The target is a manganese transport regulator from Coriobacteriia: MTRQDSSEDYLEAILAIRSKRGFCRNVDIAERLDLSRPSVTKAVARLSNLSLVEVVDHDVRLTTAGERLAEETLAKHRFFERMLLDTGVDAEVASKEACRMEHCISADSFEKLSSHLKRTRMSAQ

The starting binder is an antibody Fv: VH: QITLKESGPTLVKPTQTLTLTCTFSGFSLSTIGIRVSWIRQPPGKALEWLASIYGSDNKLYNPSLKSRLTVTKDTSKNQVVLTMTNMDPVDTATYYCARHIMWVIDYWGQGTLVTVSS VL: DIQMTQSPSSLSTSVGDRVTITCRASQDIGAWLAWYQQKPGKAPKLLIAYADNLASGVASRFSGSGSGTDFTFTISSLQPEDVATYFCQQDYSLSLTFGQGTKLEIK

Structure prediction before any mutation:
């Protein structure tokens, strides 16, 4: 896993935790990602230095840039997971492989791919 | 022509198990990308998705109801069966089965009203 | 769960009027949104797929737009047969959800 892939996983996790609870602490990230607290602390500091998160009173918040990247990563995950499920890939495998695939495609390429599939599916109906 | 039809009991007592059958024609679950979804609508309220099943036997459940739901299929009979345990009066609703493809539900059954009362 | 909030809850207007209904998602769902029409006692009918794609056989007075969290459904000129409840629906997540509906009536 590259450093960029790790950042995307953290940002996606923070987005999910905040969407559910309204706040996010390092322990919540560690539990969700099954990582050590020291590793999460280091990663959150790195993300803060990149202006992707902001830590206020132990609350890990997404910046505008961080939220955009998290939402883009989640969109790729949802798309690939659905495609794999639709083709008959087992649900657990589909989820795991979608997590890997989401890091392999740029936002621009993903947008073009998903738009093409929308048109193709509507025409085939 | 694509059609789906729900069948099963219309009156169920609290704590009983509901079993509904969706019989469909004009498509097959063996077609890649198609699933059958179960959706219910309490009188005067919003639609609520319950479960979906693919021809591959992949199954998706509404997390809030997952412990009470089971969906199965018989592809050769073009049938999908929904089972919902421990019925309660709040489960009174019209139950629909529907063809679900990609990111849309393009064909709905007529629905069957299930009333849960003593 | 992704919550879908429709506005308004009900609307009463005249034949020939332009109708606008909005739907807001609790998170970015891209364009993975559909609009349905439901007449009393009937199953929903698909009108719009993928936020802006008109379903086959649906009248051209219906249209949709939007992306992300804010979506709009429009009837360009209301007809008497359009009296119904309209729902948006997200299919972005594996746990799909529906808006609460907008009841459309003629004055």

Numbering is sequential along each chain. Binder residues are marked heavy or light, and unmarked residues are the target's. The site covers a largely helical stretch from Glu71 to Thr87, the loop after it, and a second patch around Lys118, Arg121 and Met122. Arg82 lies among the nonpolar Phe79, Met83 and Leu85, within reach of both antibody chains.

All structures and binding effects described here are computed, with none measured in a laboratory. Each step is compared with the working design, the best variant so far.

## Step 1: Light 91 and 94

In CDR-L3, light aspartate 91 goes to tyrosine and light leucine 94 to tryptophan. The aspartate holds Arg82 by a salt bridge and a backbone hydrogen bond, while the leucine rests against Arg82 and Leu85. Owing to these substitutions, the complex is predicted to weaken greatly, and neither is kept. The variant cannot be placed reliably, so lost charge pairing and crowding are only plausible causes.

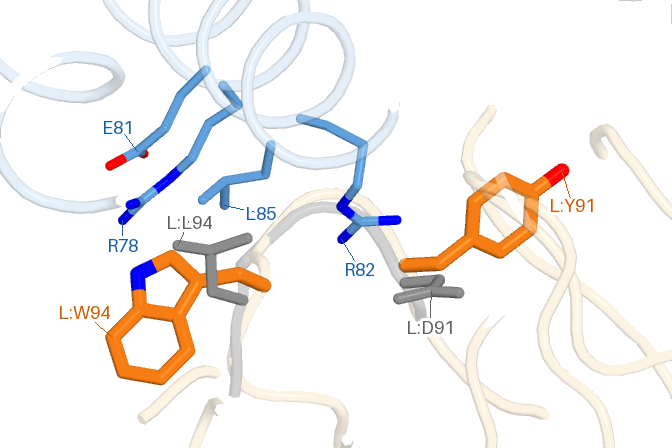
Light Tyr91 and Trp94 are overlaid on the earlier pose near Arg82 and Leu85, with old side chains gray, new ones orange and target residues blue. Only one of the repeated predictions is pictured each time, with dashes for its possible hydrogen bonds; a bond that most other predictions lack is treated as absent in the text.

## Step 2: Heavy 103

Consider heavy tryptophan 103 to aspartate, replacing a CDR-H3 ring that lies against Phe79, Arg82 and Met83. Predicted affinity falls far below that of the working design, so the tryptophan stays. The aspartate forms salt bridges with Arg82 and Lys118, but these apparently cannot replace a broad nonpolar contact.

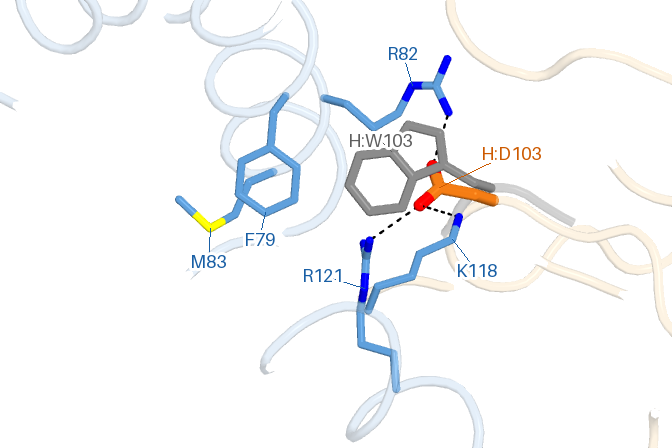
Heavy tryptophan 103 to aspartate is shown with Phe79, Arg82, Met83 and Lys118.

## Step 3: Heavy 102 and light 91

Heavy methionine 102 goes to histidine, and light aspartate 91, the partner of Arg82, to glutamate. The CDR-H3 methionine touches Met83 and Arg121, and its backbone bonds to Arg82. The predicted consequence is much weaker binding, and both are dropped. Histidine bonds to Arg121 and glutamate keeps the salt bridge, but both backbone bonds to Arg82 disappear. This suggests that geometry matters here as well as charge.

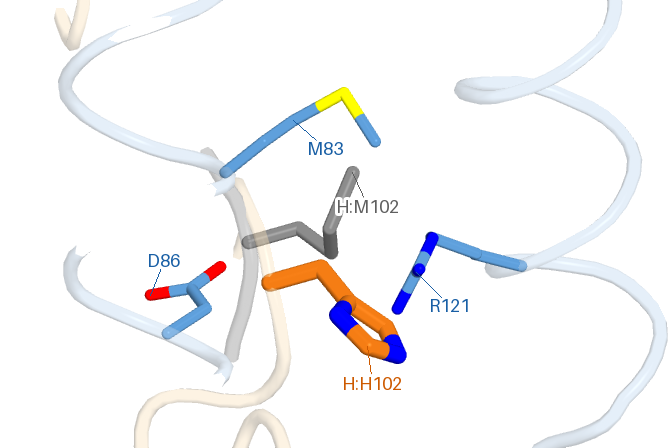
Heavy methionine 102 to histidine is shown with Met83, Asp86 and Arg121.

## Step 4: Heavy 54 and 58

In CDR-H2, heavy tyrosine 54 goes to histidine and heavy asparagine 58 to serine. The tyrosine covers Leu85 and Asp86 and hydrogen-bonds to the latter; the asparagine bonds to the Val89 backbone. The expected effect on affinity is detrimental, so neither is retained. Histidine still reaches Asp86 but leaves Leu85, and serine only grazes the loop. Either smaller side chain could account for the loss.

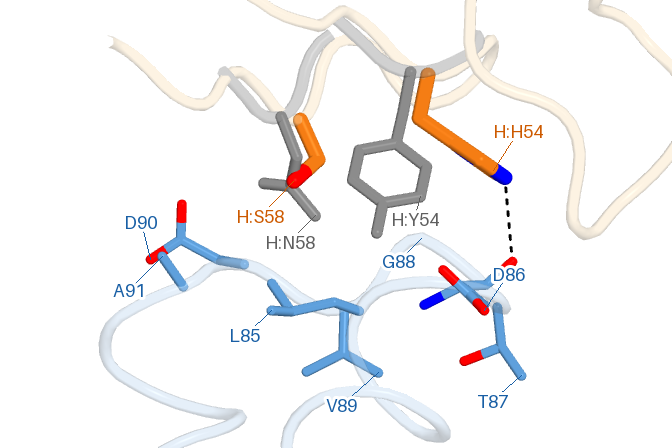
The substitutions to heavy His54 and Ser58 appear beside the stretch from Leu85 to Ala91.

## Step 5: Heavy 60

Heavy leucine 60 to tryptophan enlarges a CDR-H2 residue with no lasting target contact. The computed verdict is neutral for binding, and leucine remains. The ring reaches Leu85 and Ala91, but heavy Met102 loses Met83, which may offset the gain.

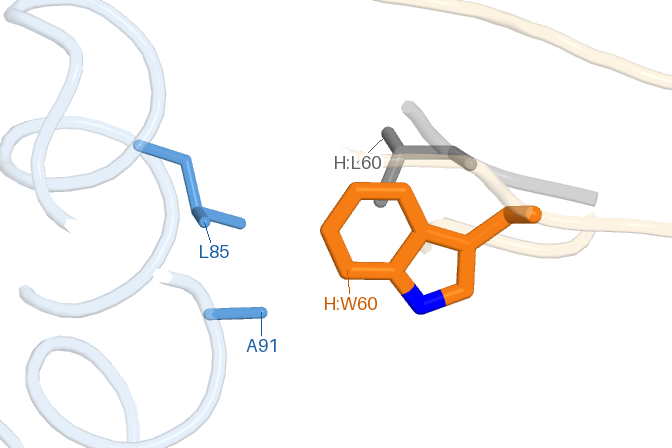
Heavy leucine 60 to tryptophan is shown with Leu85 and Ala91.

## Step 6: Light 27

Light glutamine 27 to lysine alters a CDR-L1 residue that just brushes Leu74. The modelled effect on binding is unfavorable, and glutamine stays. Lysine makes no consistent contact with the target, so the contacts leave this result unexplained.

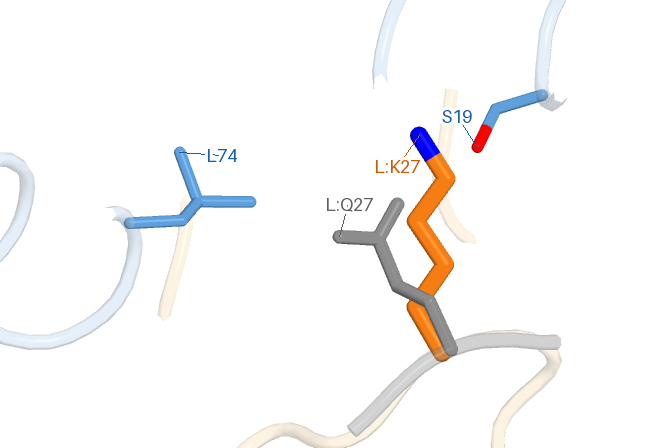
Light glutamine 27 to lysine is shown with Ser19 and Leu74.

## Step 7: Heavy 58 and light 91

Heavy asparagine 58 goes to tyrosine and light aspartate 91 to glutamine, replacing partners of the Val89 backbone and Arg82, respectively. Owing to this pair, the modelled complex weakens sharply, and the working design stands. No reliable pose emerges. Removing the charge opposite Arg82 is a likely cause, though this step does not isolate it.

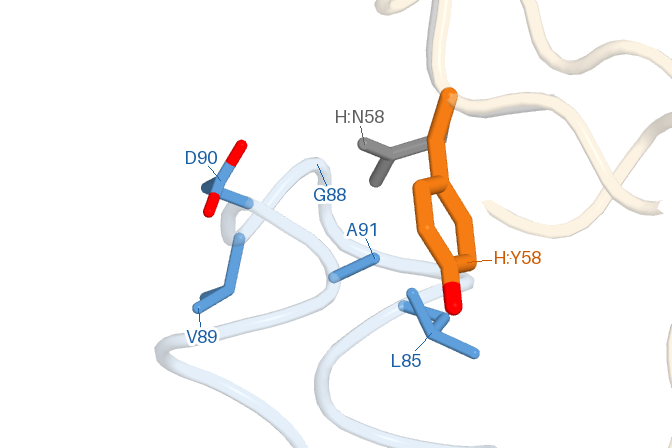
Heavy asparagine 58 to tyrosine is overlaid on the earlier pose near Leu85, Val89 and Ala91.

## Step 8: Light 28

Consider light aspartate 28 to asparagine, where CDR-L1 holds an acid against the acidic Glu71. Predicted affinity rises, and the substitution enters the working design. Asparagine has nearly the same shape and still touches Glu71, so the gain probably comes from relieving repulsion.

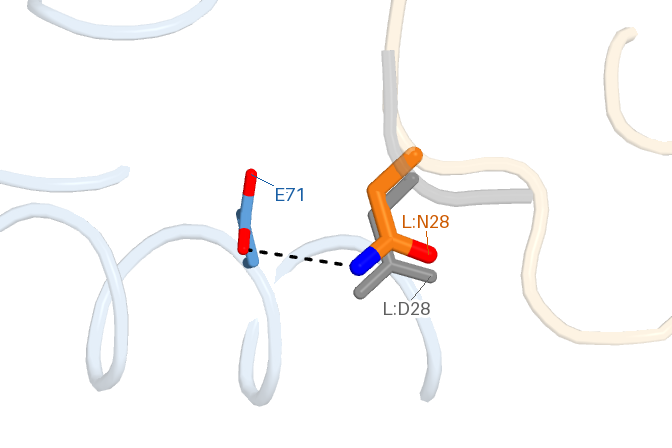
Light aspartate 28 to asparagine is shown with Glu71.

## Step 9: Heavy 58 and light 49

Heavy asparagine 58, bonded to the Val89 backbone, goes to leucine. Light alanine 49, a framework residue without a regular target contact, goes to tryptophan. The consequence is greatly weakened binding in the prediction, and both are discarded. Leucine meets Leu85 and tryptophan meets Lys118 and Met122, but heavy Trp103 loses Arg82 and heavy Arg35 loses a salt bridge to Asp86. The added bulk may shift the binder off its central contacts.

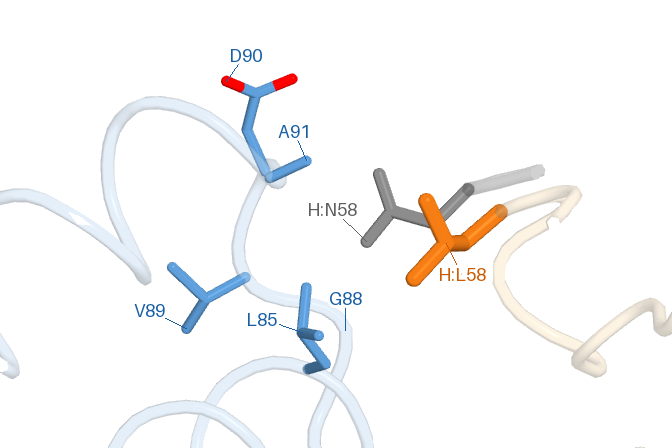
Heavy asparagine 58 to leucine is shown with Leu85, Val89 and Ala91.

## Step 10: Heavy 58 and light 92

Heavy asparagine 58, at the Val89 backbone, goes to aspartate, and light tyrosine 92 to phenylalanine. This CDR-L3 tyrosine lies along Leu74, Ala75 and Arg78 and bonds to the Ala75 backbone. The computed effect on affinity is detrimental, and neither is kept. Phenylalanine preserves the ring contacts without the hydrogen bond, while aspartate brings its charge close to Asp90. Either could be costly.

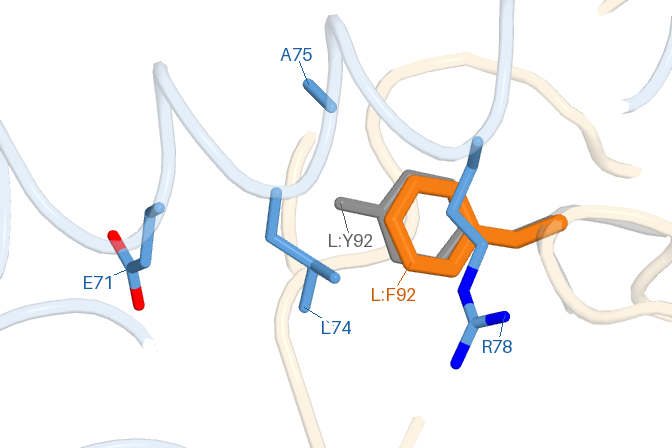
Light tyrosine 92 to phenylalanine is shown with Leu74, Ala75 and Arg78.

## Step 11: Heavy 102 and light 30

Heavy methionine 102 goes to glycine and light glycine 30 to tryptophan. The methionine touches Arg121 and bonds through its backbone to Arg82; the CDR-L1 glycine has no stable contact. The predicted verdict is stabilizing for binding, and both are carried forward. Heavy Gly102 keeps the backbone bond, and light Trp30 spreads over Glu71, Glu72 and Ala75. The newly covered surface may help, but the two contributions cannot be separated.

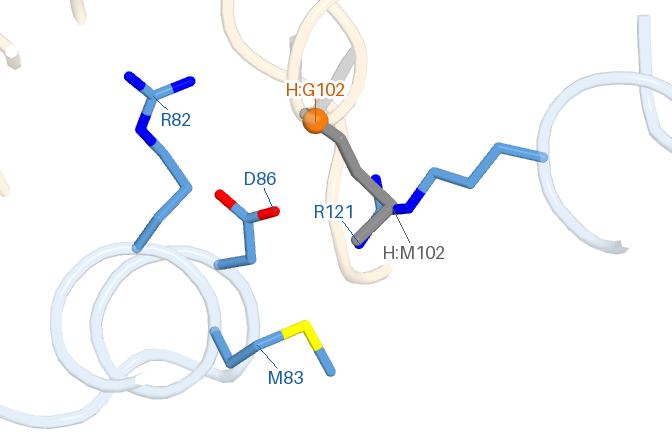
Heavy methionine 102 to glycine is shown with Arg82, Met83 and Arg121.

## Step 12: Light 50 and 93

Light tyrosine 50 and light serine 93 each go to aspartate. The CDR-L2 tyrosine leans on Lys118 and Met122, and the CDR-L3 serine's backbone bonds to Arg82. The expected effect on binding is neutral, so the working design is unchanged. Light Asp50 pairs with Lys118 and light Asp93 with Arg78, perhaps just compensating for the contacts given up.

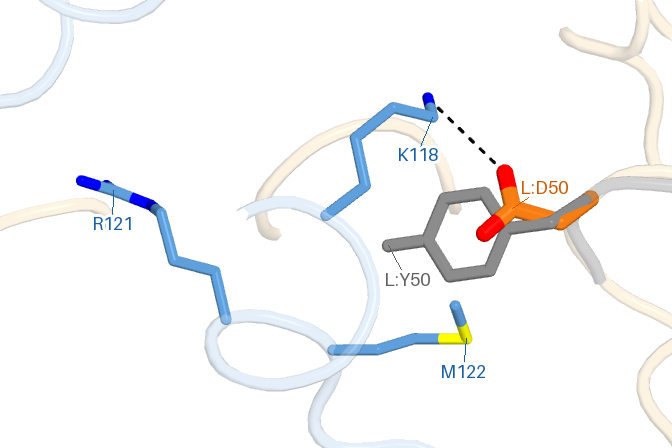
Light tyrosine 50 to aspartate is shown with Lys118, Arg121 and Met122.

## Step 13: Heavy 102 and light 94

Heavy glycine 102, with its backbone bond to Arg82, goes to tyrosine. Light leucine 94, against Arg82 and Leu85, goes to tryptophan. Owing to these changes, the complex is expected to weaken, and both are set aside. Tyrosine keeps the bond and adds Met83, Asp86 and Arg121, whereas tryptophan leaves Leu85 and scarcely reaches Arg82. A poor fit at light 94 would agree with step 1, but neither step tests it alone.

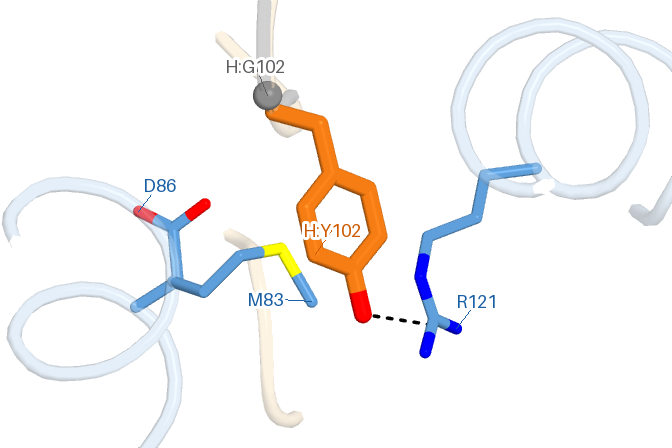
Heavy glycine 102 to tyrosine is shown with Met83, Asp86 and Arg121.

## Step 14: Heavy 54 and 60

Consider heavy tyrosine 54 to asparagine with heavy leucine 60 to valine. The tyrosine engages Leu85 and Asp86, while the leucine has no persistent partner. Computed affinity is lowered, and neither is adopted. Asparagine bonds to the Leu85 backbone, valine stays unengaged, and heavy Asn58 loses its bonds to Val89 and Ala91. The ring probably helps seat CDR-H2.

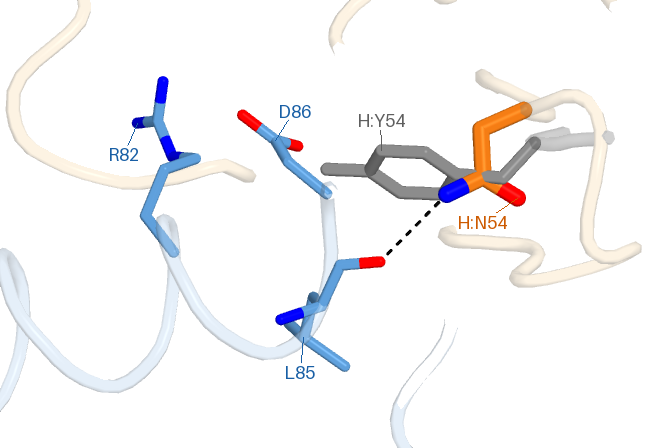
Heavy tyrosine 54 to asparagine is shown with Arg82, Leu85 and Asp86.

## Step 15: Light 32 and 55

Light tryptophan 32 goes to aspartate and light alanine 55 to glutamate. The CDR-L1 tryptophan contacts Phe79 and Lys118, and the CDR-L2 alanine skims Met122. The modelled verdict is stabilizing for binding, and both join the working design. Salt bridges form from light Asp32 to Lys118, from light Glu55 to Arg121, and from the unchanged light Asp52 to Arg119. Together, the acids appear to complement this basic patch.

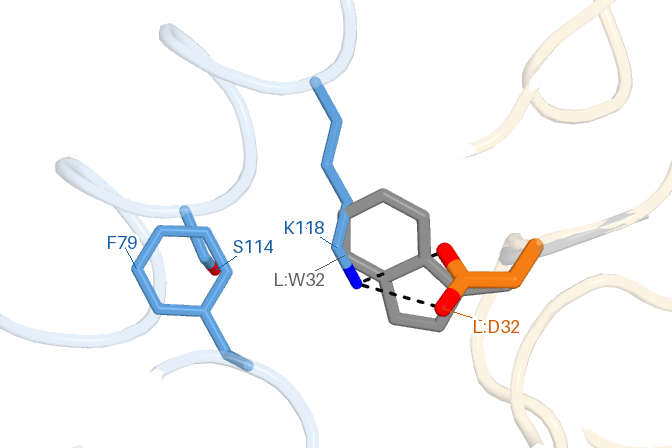
Light tryptophan 32 to aspartate is shown with Phe79, Ser114 and Lys118.

## Step 16: Heavy 58

Heavy asparagine 58 to tyrosine, now alone, replaces an amide bonded to the backbones of Val89 and Ala91. Its predicted effect on binding is neutral, and asparagine remains. The ring settles against Leu85 and Ala91, apparently an even trade. This points to light Gln91 as the problem in step 7, although the surrounding design has since changed.

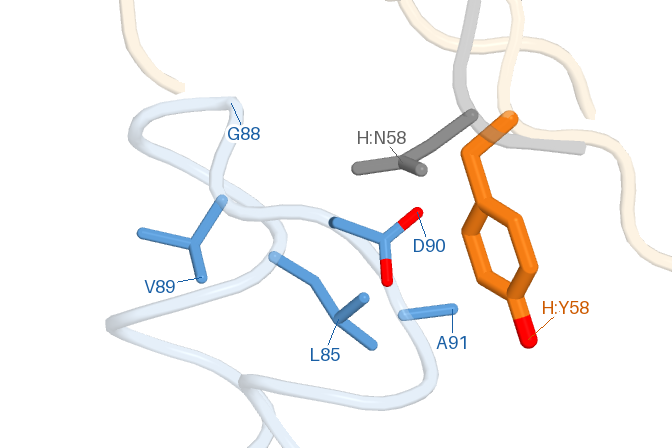
Heavy asparagine 58 to tyrosine is shown with Leu85, Val89 and Ala91.

## Step 17: Light 32

Light aspartate 32 to glutamate lengthens an acid that both rests against Lys118 and pairs with its charge. The computed verdict is destabilizing for binding, so aspartate stays. Glutamate retains the salt bridge but loses the close packing, suggesting that the shorter side chain fits better.

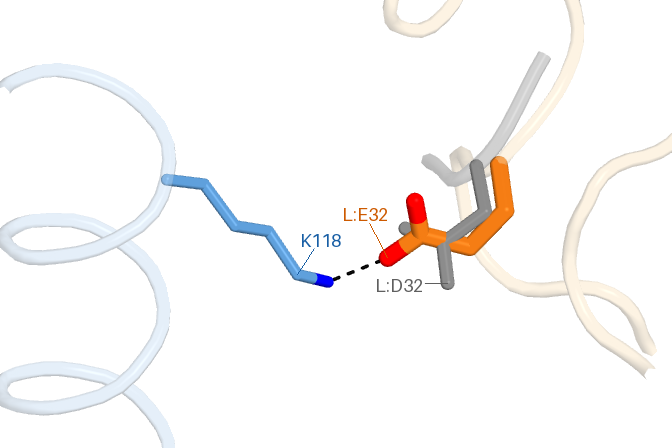
Light aspartate 32 to glutamate is shown with Lys118.

## The resulting design and the target's preferences

The best design comes from step 15 and is predicted to bind far better than the start. It carries heavy Gly102 and light Asn28, Trp30, Asp32 and Glu55.

Its sequence is: VH: QITLKESGPTLVKPTQTLTLTCTFSGFSLSTIGIRVSWIRQPPGKALEWLASIYGSDNKLYNPSLKSRLTVTKDTSKNQVVLTMTNMDPVDTATYYCARHIGWVIDYWGQGTLVTVSS VL: DIQMTQSPSSLSTSVGDRVTITCRASQNIWADLAWYQQKPGKAPKLLIAYADNLESGVASRFSGSGSGTDFTFTISSLQPEDVATYFCQQDYSLSLTFGQGTKLEIK

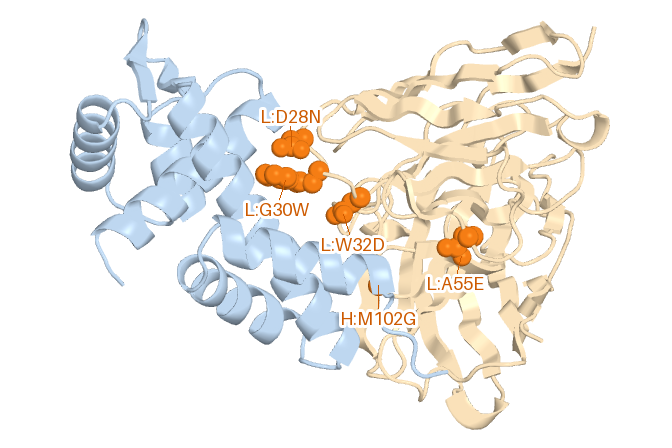
The final complex shows the target in pale blue, the binder in pale orange and the side chains that differ from the start as orange spheres.

The predictions favor an interface built around Arg82, with a short acid at light 91 and backbone hydrogen bonds from light 91, light 93 and heavy 102, which needs no side chain for the job. Around that center they favor tryptophan at heavy 103 over Phe79 and Met83, tyrosine at heavy 54 against Leu85 and Asp86, tyrosine at light 92 along Ala75, and leucine at light 94. Of these, only heavy 103 is tested alone.

At the edges, they favor a neutral amide at light 28 facing Glu71, tryptophan at light 30 in combination with glycine at heavy 102, and acids at light 32 and 55 facing Lys118 and Arg121, with aspartate preferred at light 32. Heavy 58 accepts asparagine or tyrosine, and heavy 60 leucine or tryptophan.

They argue against replacing light Asp91, exchanging heavy Trp103 for an acid, and putting lysine at light 27 or an acid beside Glu71. Paired substitutions also cast doubt on an acid beside Asp90 and on tryptophan at light 49 or 94. Added salt bridges and larger rings bring no predicted gain when the hold on Arg82 loosens.